The binder covered a patch of the target where short helices displayed mostly aliphatic and aromatic side chains, next to a more polar stretch of loop and strand. The target was an SRPBCC family protein from Caulobacterales, possibly a single domain of it. All structures and outcomes here were predicted computationally rather than measured, and real binding may differ.

Target sequence: MITNLAPPPGYAPSDPPPLGPARGLVSRVEEAVIERPLSEVVAAVDAARLEDWIDGSGSLPGVRGTCVLRGERFDAPGSRHMVFLTDGTTVVEQVLDKHRGPDGYGFRYQVWDYSTPAAKPLRYGLGAFAYTPLDGGNTHVRWTYAFELRPDRFPGLLGPRLGGWLLKKALLDGAYAQWMRGSLARLKAIAER

Starting sequence of the 85-residue minibinder: GPEDLPPYAYVEYLENQYQRAKNIATLIRNMYNIVHKHRIEEGGDLELGLRLLKILKKKLKKAEARVKIVKKELEEARKEYGIKA

Folding the sequences together gives this model.
Amino acid sequence: MITNLAPPPGYAPSDPPPLGPARGLVSRVEEAVIERPLSEVVAAVDAARLEDWIDGSGSLPGVRGTCVLRGERFDAPGSRHMVFLTDGTTVVEQVLDKHRGPDGYGFRYQVWDYSTPAAKPLRYGLGAFAYTPLDGGNTHVRWTYAFELRPDRFPGLLGPRLGGWLLKKALLDGAYAQWMRGSLARLKAIAER
Amino acid sequence: GPEDLPPYAYVEYLENQYQRAKNIATLIRNMYNIVHKHRIEEGGDLELGLRLLKILKKKLKKAEARVKIVKKELEEARKEYGIKA
Repeated sequence: MITNLAPPPGYAPSDPPPLGPARGLVSRVEEAVIERPLSEVVAAVDAARLEDWIDGSGSLPGVRGTCVLRGERFDAPGSRHMVFLTDGTTVVEQVLDKHRGPDGYGFRYQVWDYSTPAAKPLRYGLGAFAYTPLDGGNTHVRWTYAFELRPDRFPGLLGPRLGGWLLKKALLDGAYAQWMRGSLARLKAIAER
Repeated sequence: GPEDLPPYAYVEYLENQYQRAKNIATLIRNMYNIVHKHRIEEGGDLELGLRLLKILKKKLKKAEARVKIVKKELEEARKEYGIKA
């Protein structure tokens, strides 16, 4: 019985890796239209927990819960949380920047300190959400996930272009795209209730 | 460590390890198939393609061996503790 999530015993905080150049990242973009005005979508997103809509897909886990590591909550730039995944692993995320206004809402976040050995080829992940109003009162959401490969691990050993291309075709365009689409579909459903 | 967990939690830990091992093997197989398709269909560098296929075949063999090891550990734990799949 777990009533509160906390970092594993012996957890030692680590700093996020420095961000590399954008051209060295490999990425996937998924988009959706939420049939609600921007203000309603932002309110729904602010109220939702990650585990409410990141449910997992096939080979990729969902979110079981989170705990705050820095700040009052995962919101302002610099805030951090640990994410507990349904496969028993964890990652750390930090908000990098955020904008909020009548013409849009968005933020970027960095993901590192993966506890799974399966993530050894990755230096870090870089996520971004952008919500923009559409004519007719709906909201467009764009979710980008980008990764920097470690140059000392396969497939990053092949260089960022070839290694990135291989990762994109083998993972990002398949299982990761499906995971992102499923997550966005659940977010859309929550926001439209 | 994981062996300190109660039997049900330990079996769940092994189930997660098994799924993770399978996912790694699947990812490597996907990479192999993509390099093979690219070499055949797009007329890429044949020598580089063959070298990559050799590397990926070796990695796949290793990943599949890991899947077998974890599967065996999971089956033994289930039997020891009377926990069904």

The binder's first helix made most of the interface, running from the target's Asp87 and Ser59 past Ala170 to Trp165. Its second helix lay against the target's Phe154 and Leu158. Each trial was built on the best design so far, the baseline, and compared with it.

In trial 1, I24L was predicted to improve binding greatly. Both isoleucine and leucine at this first-helix position rested on the target's Ala118, but the binder's Arg20, a turn away, now also packed against the target's Asp87 and Gly88. Leucine branches farther from the backbone and favors a helix more than isoleucine does, so it may have seated this segment better. The mutation was carried forward.

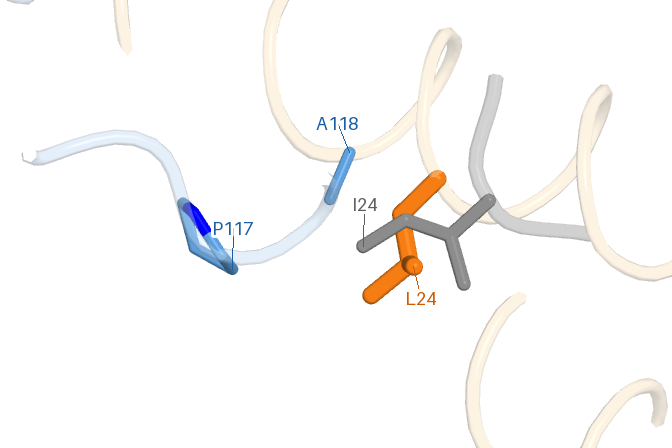
I24L beside the target's Pro117 and Ala118, with the old side chain in gray, the new one in orange and target residues in blue. These views use one predicted model apiece and draw its polar contacts as dashes; the description keeps to bonds found in a majority of the models.

Trial 2 made I34N, and predicted binding was much weaker. Ile34, farther along the first helix, had nestled among the target's Trp165, Leu166 and Lys169, whereas the variant could not be placed reliably on the target. A polar amide would probably have had to shed water in this largely nonpolar site without finding hydrogen bonds in return.

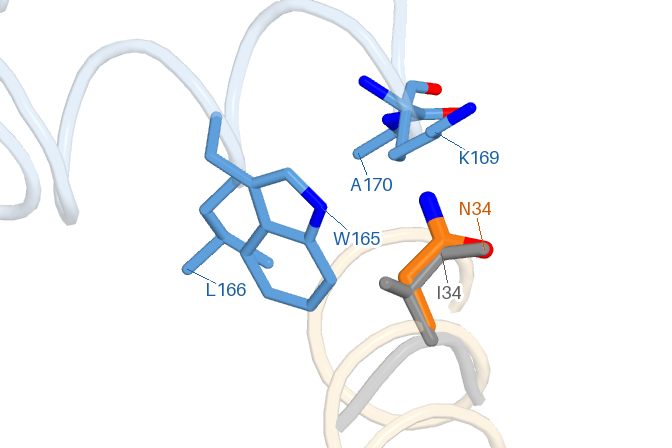
I34N, with the variant laid onto the earlier design's pose, near the target's Trp165, Leu166, Lys169 and Ala170.

N30L, in trial 3, was predicted to be strongly deleterious. The binder's Asn30 had lain against the target's Ala170 and hydrogen-bonded to its backbone; with leucine, the arrangement of the complex became uncertain. Leucine is close to asparagine in size but has no polar group, which suggests that the hydrogen bond helped fix the first helix in place.

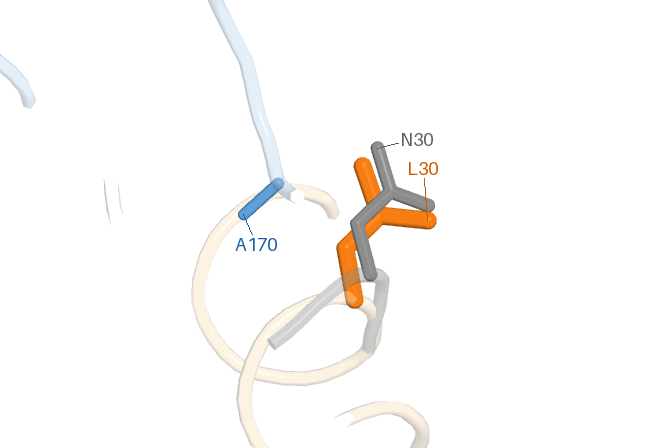
N30L next to the target's Ala170.

With R39F in trial 4, predicted binding was stronger. Arg39, toward the end of the first helix, had no consistent partner, while phenylalanine reached the target's Trp165, and the binder's Ile34 added a contact with the target's Ala170. An aromatic ring likely suited this hydrophobic edge better than a flexible, charged chain. Phe39 joined Leu24 in the baseline.

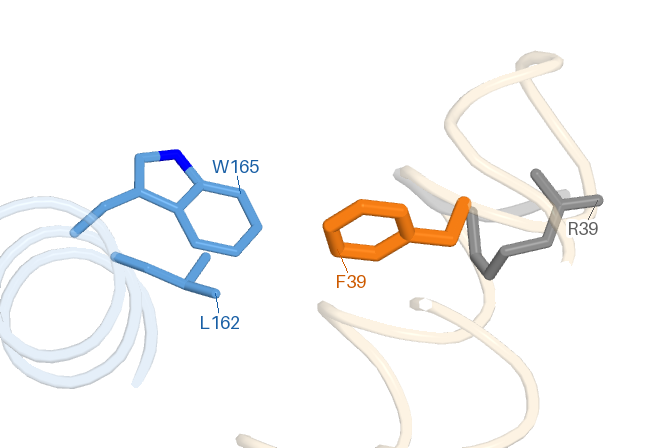
R39F with the target's Leu162 and Trp165.

Trial 5 introduced R20G, which was predicted to impair binding severely. Arginine had hydrogen-bonded to the backbone of the target's Asp87 and Gly88 and packed against both and Thr89. Glycine only grazed the target's Thr116, Pro117 and Ala118. Its neighbors were disturbed too: the binder's Asn16 shifted from Asp87 to Gly88, and its Asn23 let go of the target's Ser59. Removing the side chain altogether probably left a gap and loosened this part of the helix.

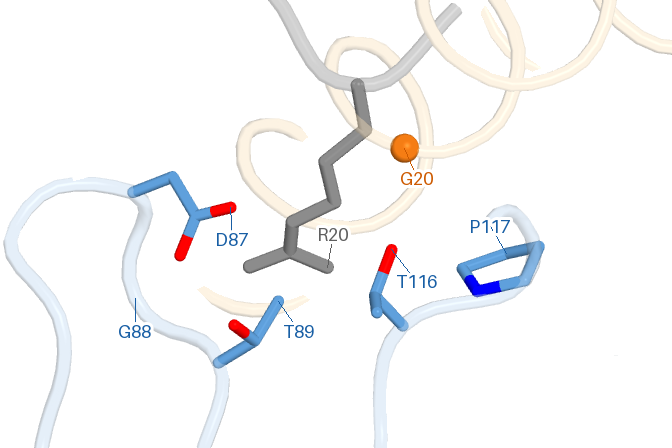
R20G amid the target's Asp87, Gly88, Thr89, Thr116 and Pro117.

The mutation in trial 6, L52I, was predicted to be neutral. On the second helix, isoleucine kept leucine's contact with the target's Leu158 and also reached Phe154, while the binder's Phe39 moved from the target's Trp165 to Leu162. The contacts stayed nonpolar and seem to have been of similar worth. The baseline kept Leu52.

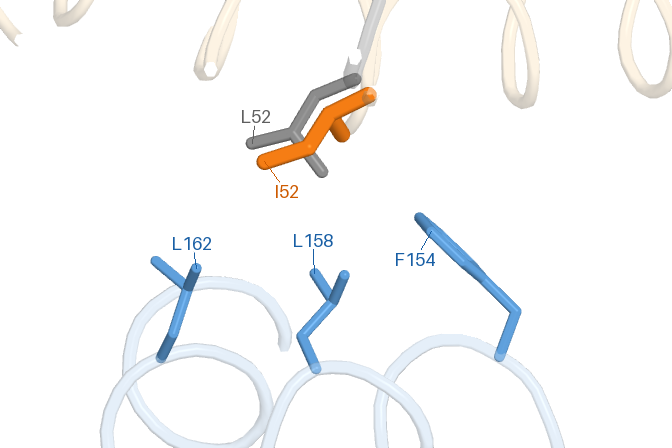
L52I alongside the target's Phe154, Leu158 and Leu162.

Trial 7 tested N30Y, and predicted binding was weaker. Tyrosine still touched the target's Ala170 but made no hydrogen bond to its backbone, and the binder's Leu27 lost contact with that alanine. New contacts from the binder's Asn16, Gln19 and Thr26 did not compensate. Together with N30L, this pointed to a need for the small amide at position 30.

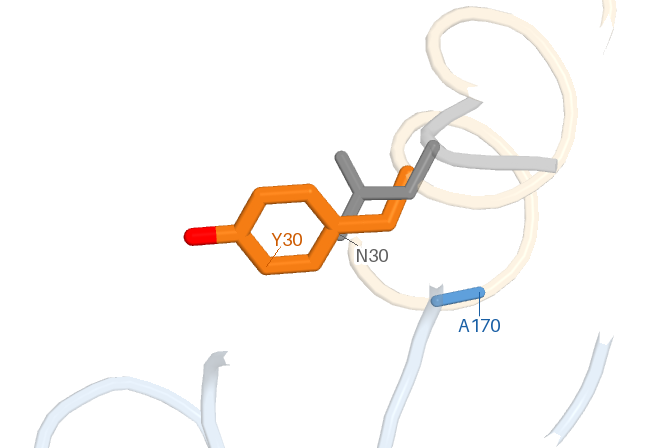
N30Y beside the target's Ala170.

In trial 8, H38P was predicted to impair binding. Histidine and proline both lay against the target's Trp165, so the contacts did not explain the difference. Proline lacks the backbone NH needed for helical hydrogen bonding, and it may have strained the end of the first helix.

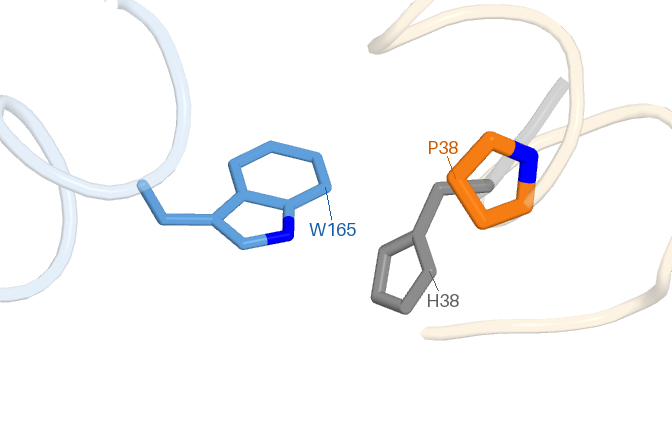
H38P with the target's Trp165.

G1D, in trial 9, left predicted binding essentially unchanged. Neither glycine nor aspartate in the binder's N-terminal loop made lasting contact with the target, so the added charge presumably had little to act on. The mutation was not kept.

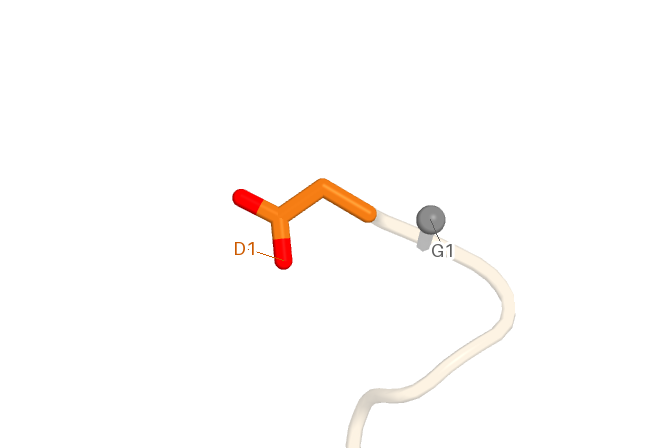
G1D, with no target residue close enough to be drawn.

For trial 10 the mutation was F39V, and it was predicted to be deleterious. The binder's Phe39 had leaned on the target's Trp165, but valine, like the original arginine, found no stable partner. Being nonpolar was apparently not enough at this position; the side chain also needed the size to reach the target.

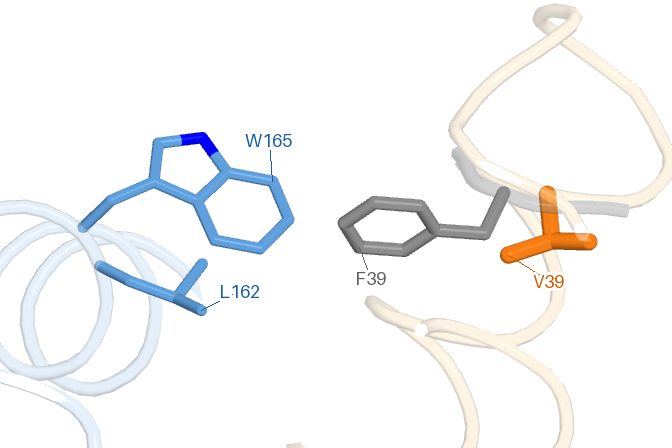
F39V near the target's Leu162 and Trp165.

Trial 11 made I34L, which weakened predicted binding. Isoleucine had touched the target's Trp165, Leu166, Lys169 and Ala170, whereas leucine held only Lys169 and Ala170. The binder's Val35 also came off Leu166, its Phe39 traded Trp165 for Leu162, and its Arg20 lost the hydrogen bond to the target's Gly88. Since leucine and isoleucine are isomers, shape was the likely cause, with a branch close to the backbone fitting this site better.

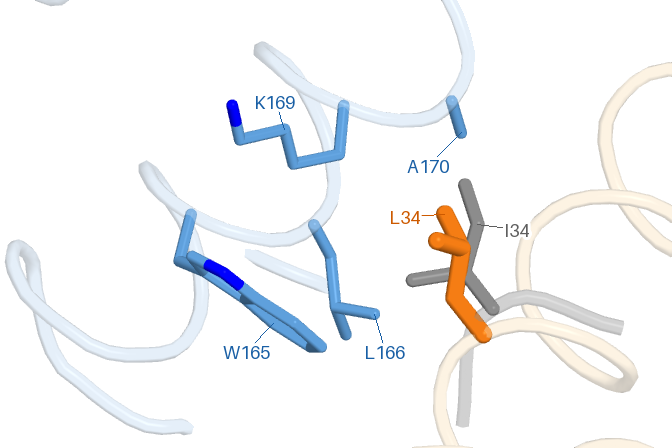
I34L among the target's Trp165, Leu166, Lys169 and Ala170.

With N16Y in trial 12, predicted binding was weaker. Asn16, early in the first helix, had rested on the target's Asp87. Tyrosine covered both Asp87 and Gly88, and the binder's Gln19 reached Asp87 as well. These gains did not account for the outcome, although a bulky ring may have been a poor match for so polar a surface.

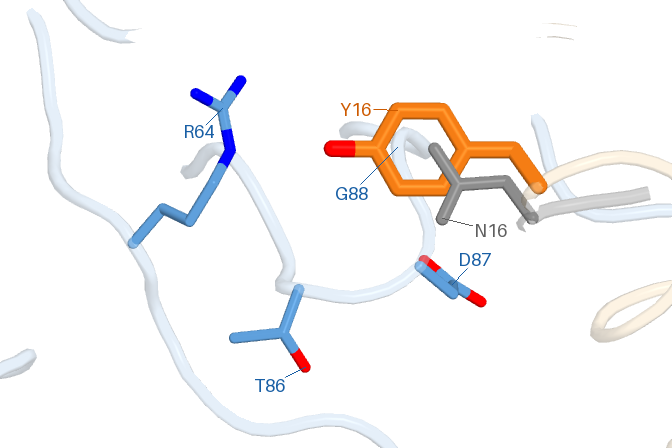
N16Y with the target's Arg64, Thr86, Asp87 and Gly88.

L48M was predicted to be neutral in trial 13. Leu48, on the second helix, had only brushed the target's Leu162, and methionine made no persistent contact. There seemed to be little to lose at this rim position, and leucine stayed.

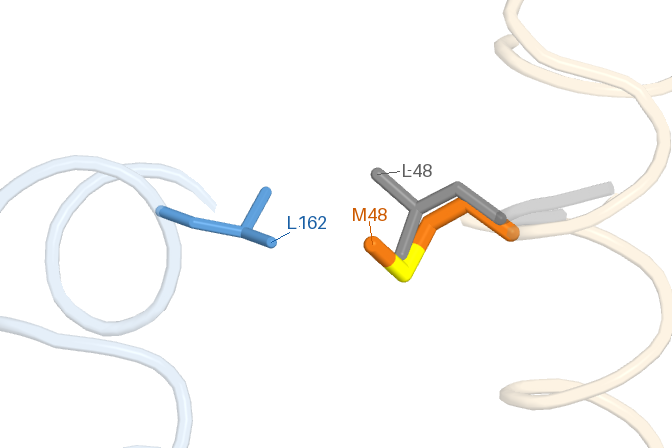
L48M near the target's Leu162.

Trial 14 combined N23Q and L52D, and the pair was predicted to impair binding. On the first helix, glutamine preserved asparagine's packing and backbone hydrogen bond at the target's Ser59 and added a hydrogen bond to Asp87. On the second, aspartate took leucine's place against the target's Leu158. Elsewhere, the binder's Leu48 gained the target's Leu162, and its Leu27 lost the target's Leu171. A carboxylate against a hydrophobic side chain was the more plausible liability, but neither mutation was tested alone.

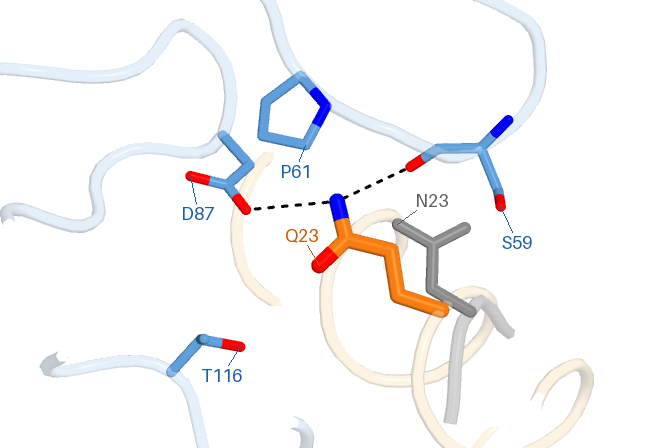
N23Q with the target's Ser59, Pro61, Asp87 and Thr116.

In trial 15, L48F made no appreciable difference to predicted binding. The ring settled on the target's Leu162, which leucine had scarcely reached, but the binder's Phe39 lost the target's Trp165. The gain and the loss may have cancelled, and the baseline was unchanged.

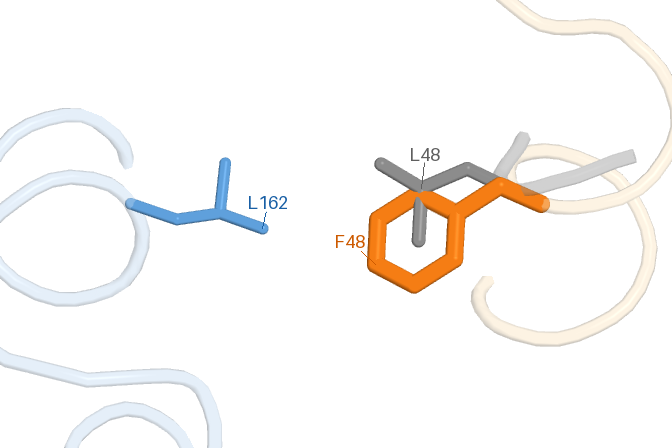
L48F beside the target's Leu162.

Trial 16 paired R20T with I34V, and together they were predicted to be beneficial. Threonine stayed against the target's Asp87 but gave up arginine's backbone hydrogen bonds and its packing on Gly88 and Thr89. The binder's Asn16 now reached Gly88, and its Gln19 reached Asp87. Valine, branched at the beta carbon like isoleucine, retained the target's Trp165, Leu166, Lys169 and Ala170. Neither mutation could be credited separately, though arginine's hydrogen bonds were evidently dispensable in this combination. Both entered the baseline.

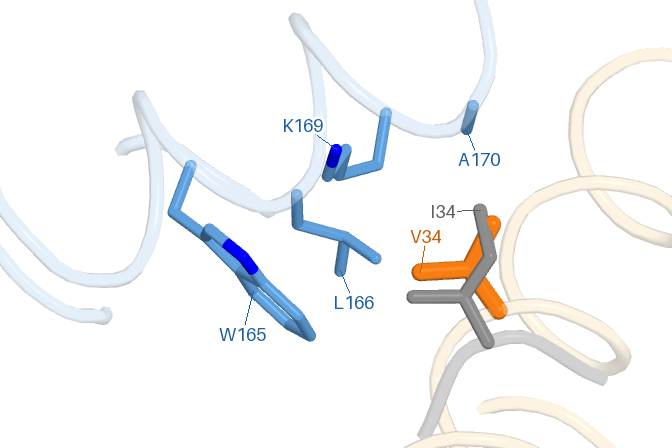
I34V among the target's Trp165, Leu166, Lys169 and Ala170.

K59R, in trial 17, was predicted to be neutral. Lysine and arginine at this second-helix position both lay against the target's Phe154. Each offers an aliphatic stem with a positive tip, which probably made them interchangeable beside the ring. The binder kept Lys59.

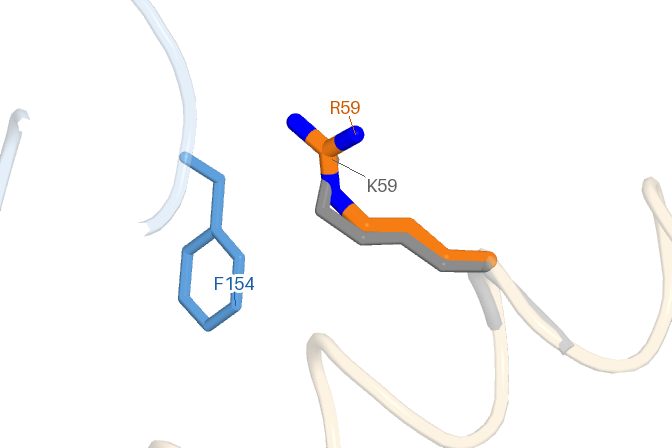
K59R next to the target's Phe154.

Trial 18 introduced L56E, and predicted binding was weaker. Glutamate remained against the target's Phe154, as leucine had been, but the changes spread from the second helix to the first. The binder's Asn30 lost its hydrogen bond to the target's Ala170, its Leu27 moved from Ala170 to Ala118, and its Val34 lost the target's Leu166, although Leu52 of the binder gained Phe154. A negative charge beside the aromatic ring may have shifted how the binder sat. The mutation was dropped.

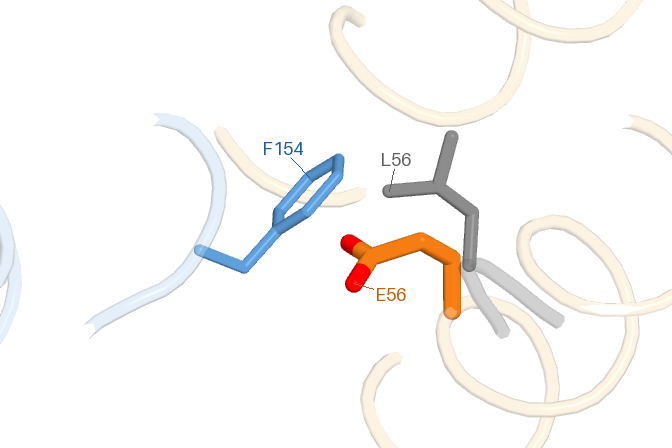
L56E beside the target's Phe154.

The best design overall was that of trial 16, carrying R20T, I24L, I34V and R39F, and its predicted binding was much stronger than that of the start.

Final sequence: GPEDLPPYAYVEYLENQYQTAKNLATLIRNMYNVVHKHFIEEGGDLELGLRLLKILKKKLKKAEARVKIVKKELEEARKEYGIKA

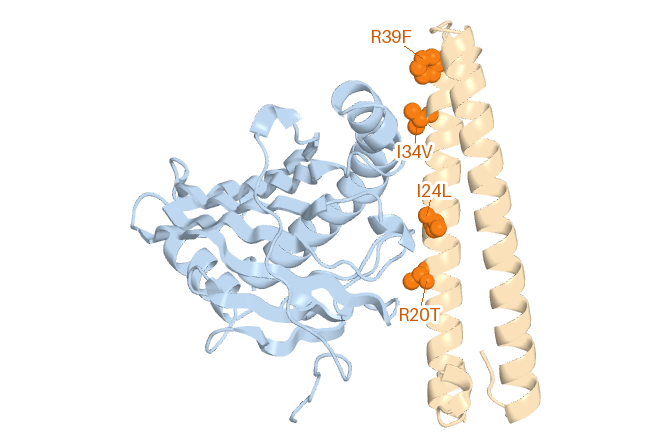
The whole final complex, with the target in pale blue, the binder in pale orange and the side chains that differ from the start as orange spheres.

Against this target, the predictions favored a first helix that matched polar and nonpolar surfaces in turn. Its nonpolar positions did best with leucine at 24, against the target's Pro117 and Ala118; a beta-branched isoleucine or valine at 34, among the target's Trp165, Leu166, Lys169 and Ala170; and a large ring such as phenylalanine at 39. The binder's Leu27 and Met31 also lay on the hydrophobic patch but were never varied. In their midst, position 30 favored asparagine, hydrogen-bonded to the target's backbone at Ala170. Polar side chains at 16, 19, 20 and 23 covered the region around the target's Asp87 and Ser59.

On the second helix, the predictions favored aliphatic residues at 52 and 56, facing the target's Leu158 and Phe154, and accepted lysine or arginine at 59 and several nonpolar residues at 48. They argued against glycine at 20 and proline at 38, tyrosine at 16, leucine or tyrosine at 30, asparagine or leucine at 34, and a short side chain at 39. Acidic residues facing the hydrophobic patch were also disfavored, at 56 and probably at 52.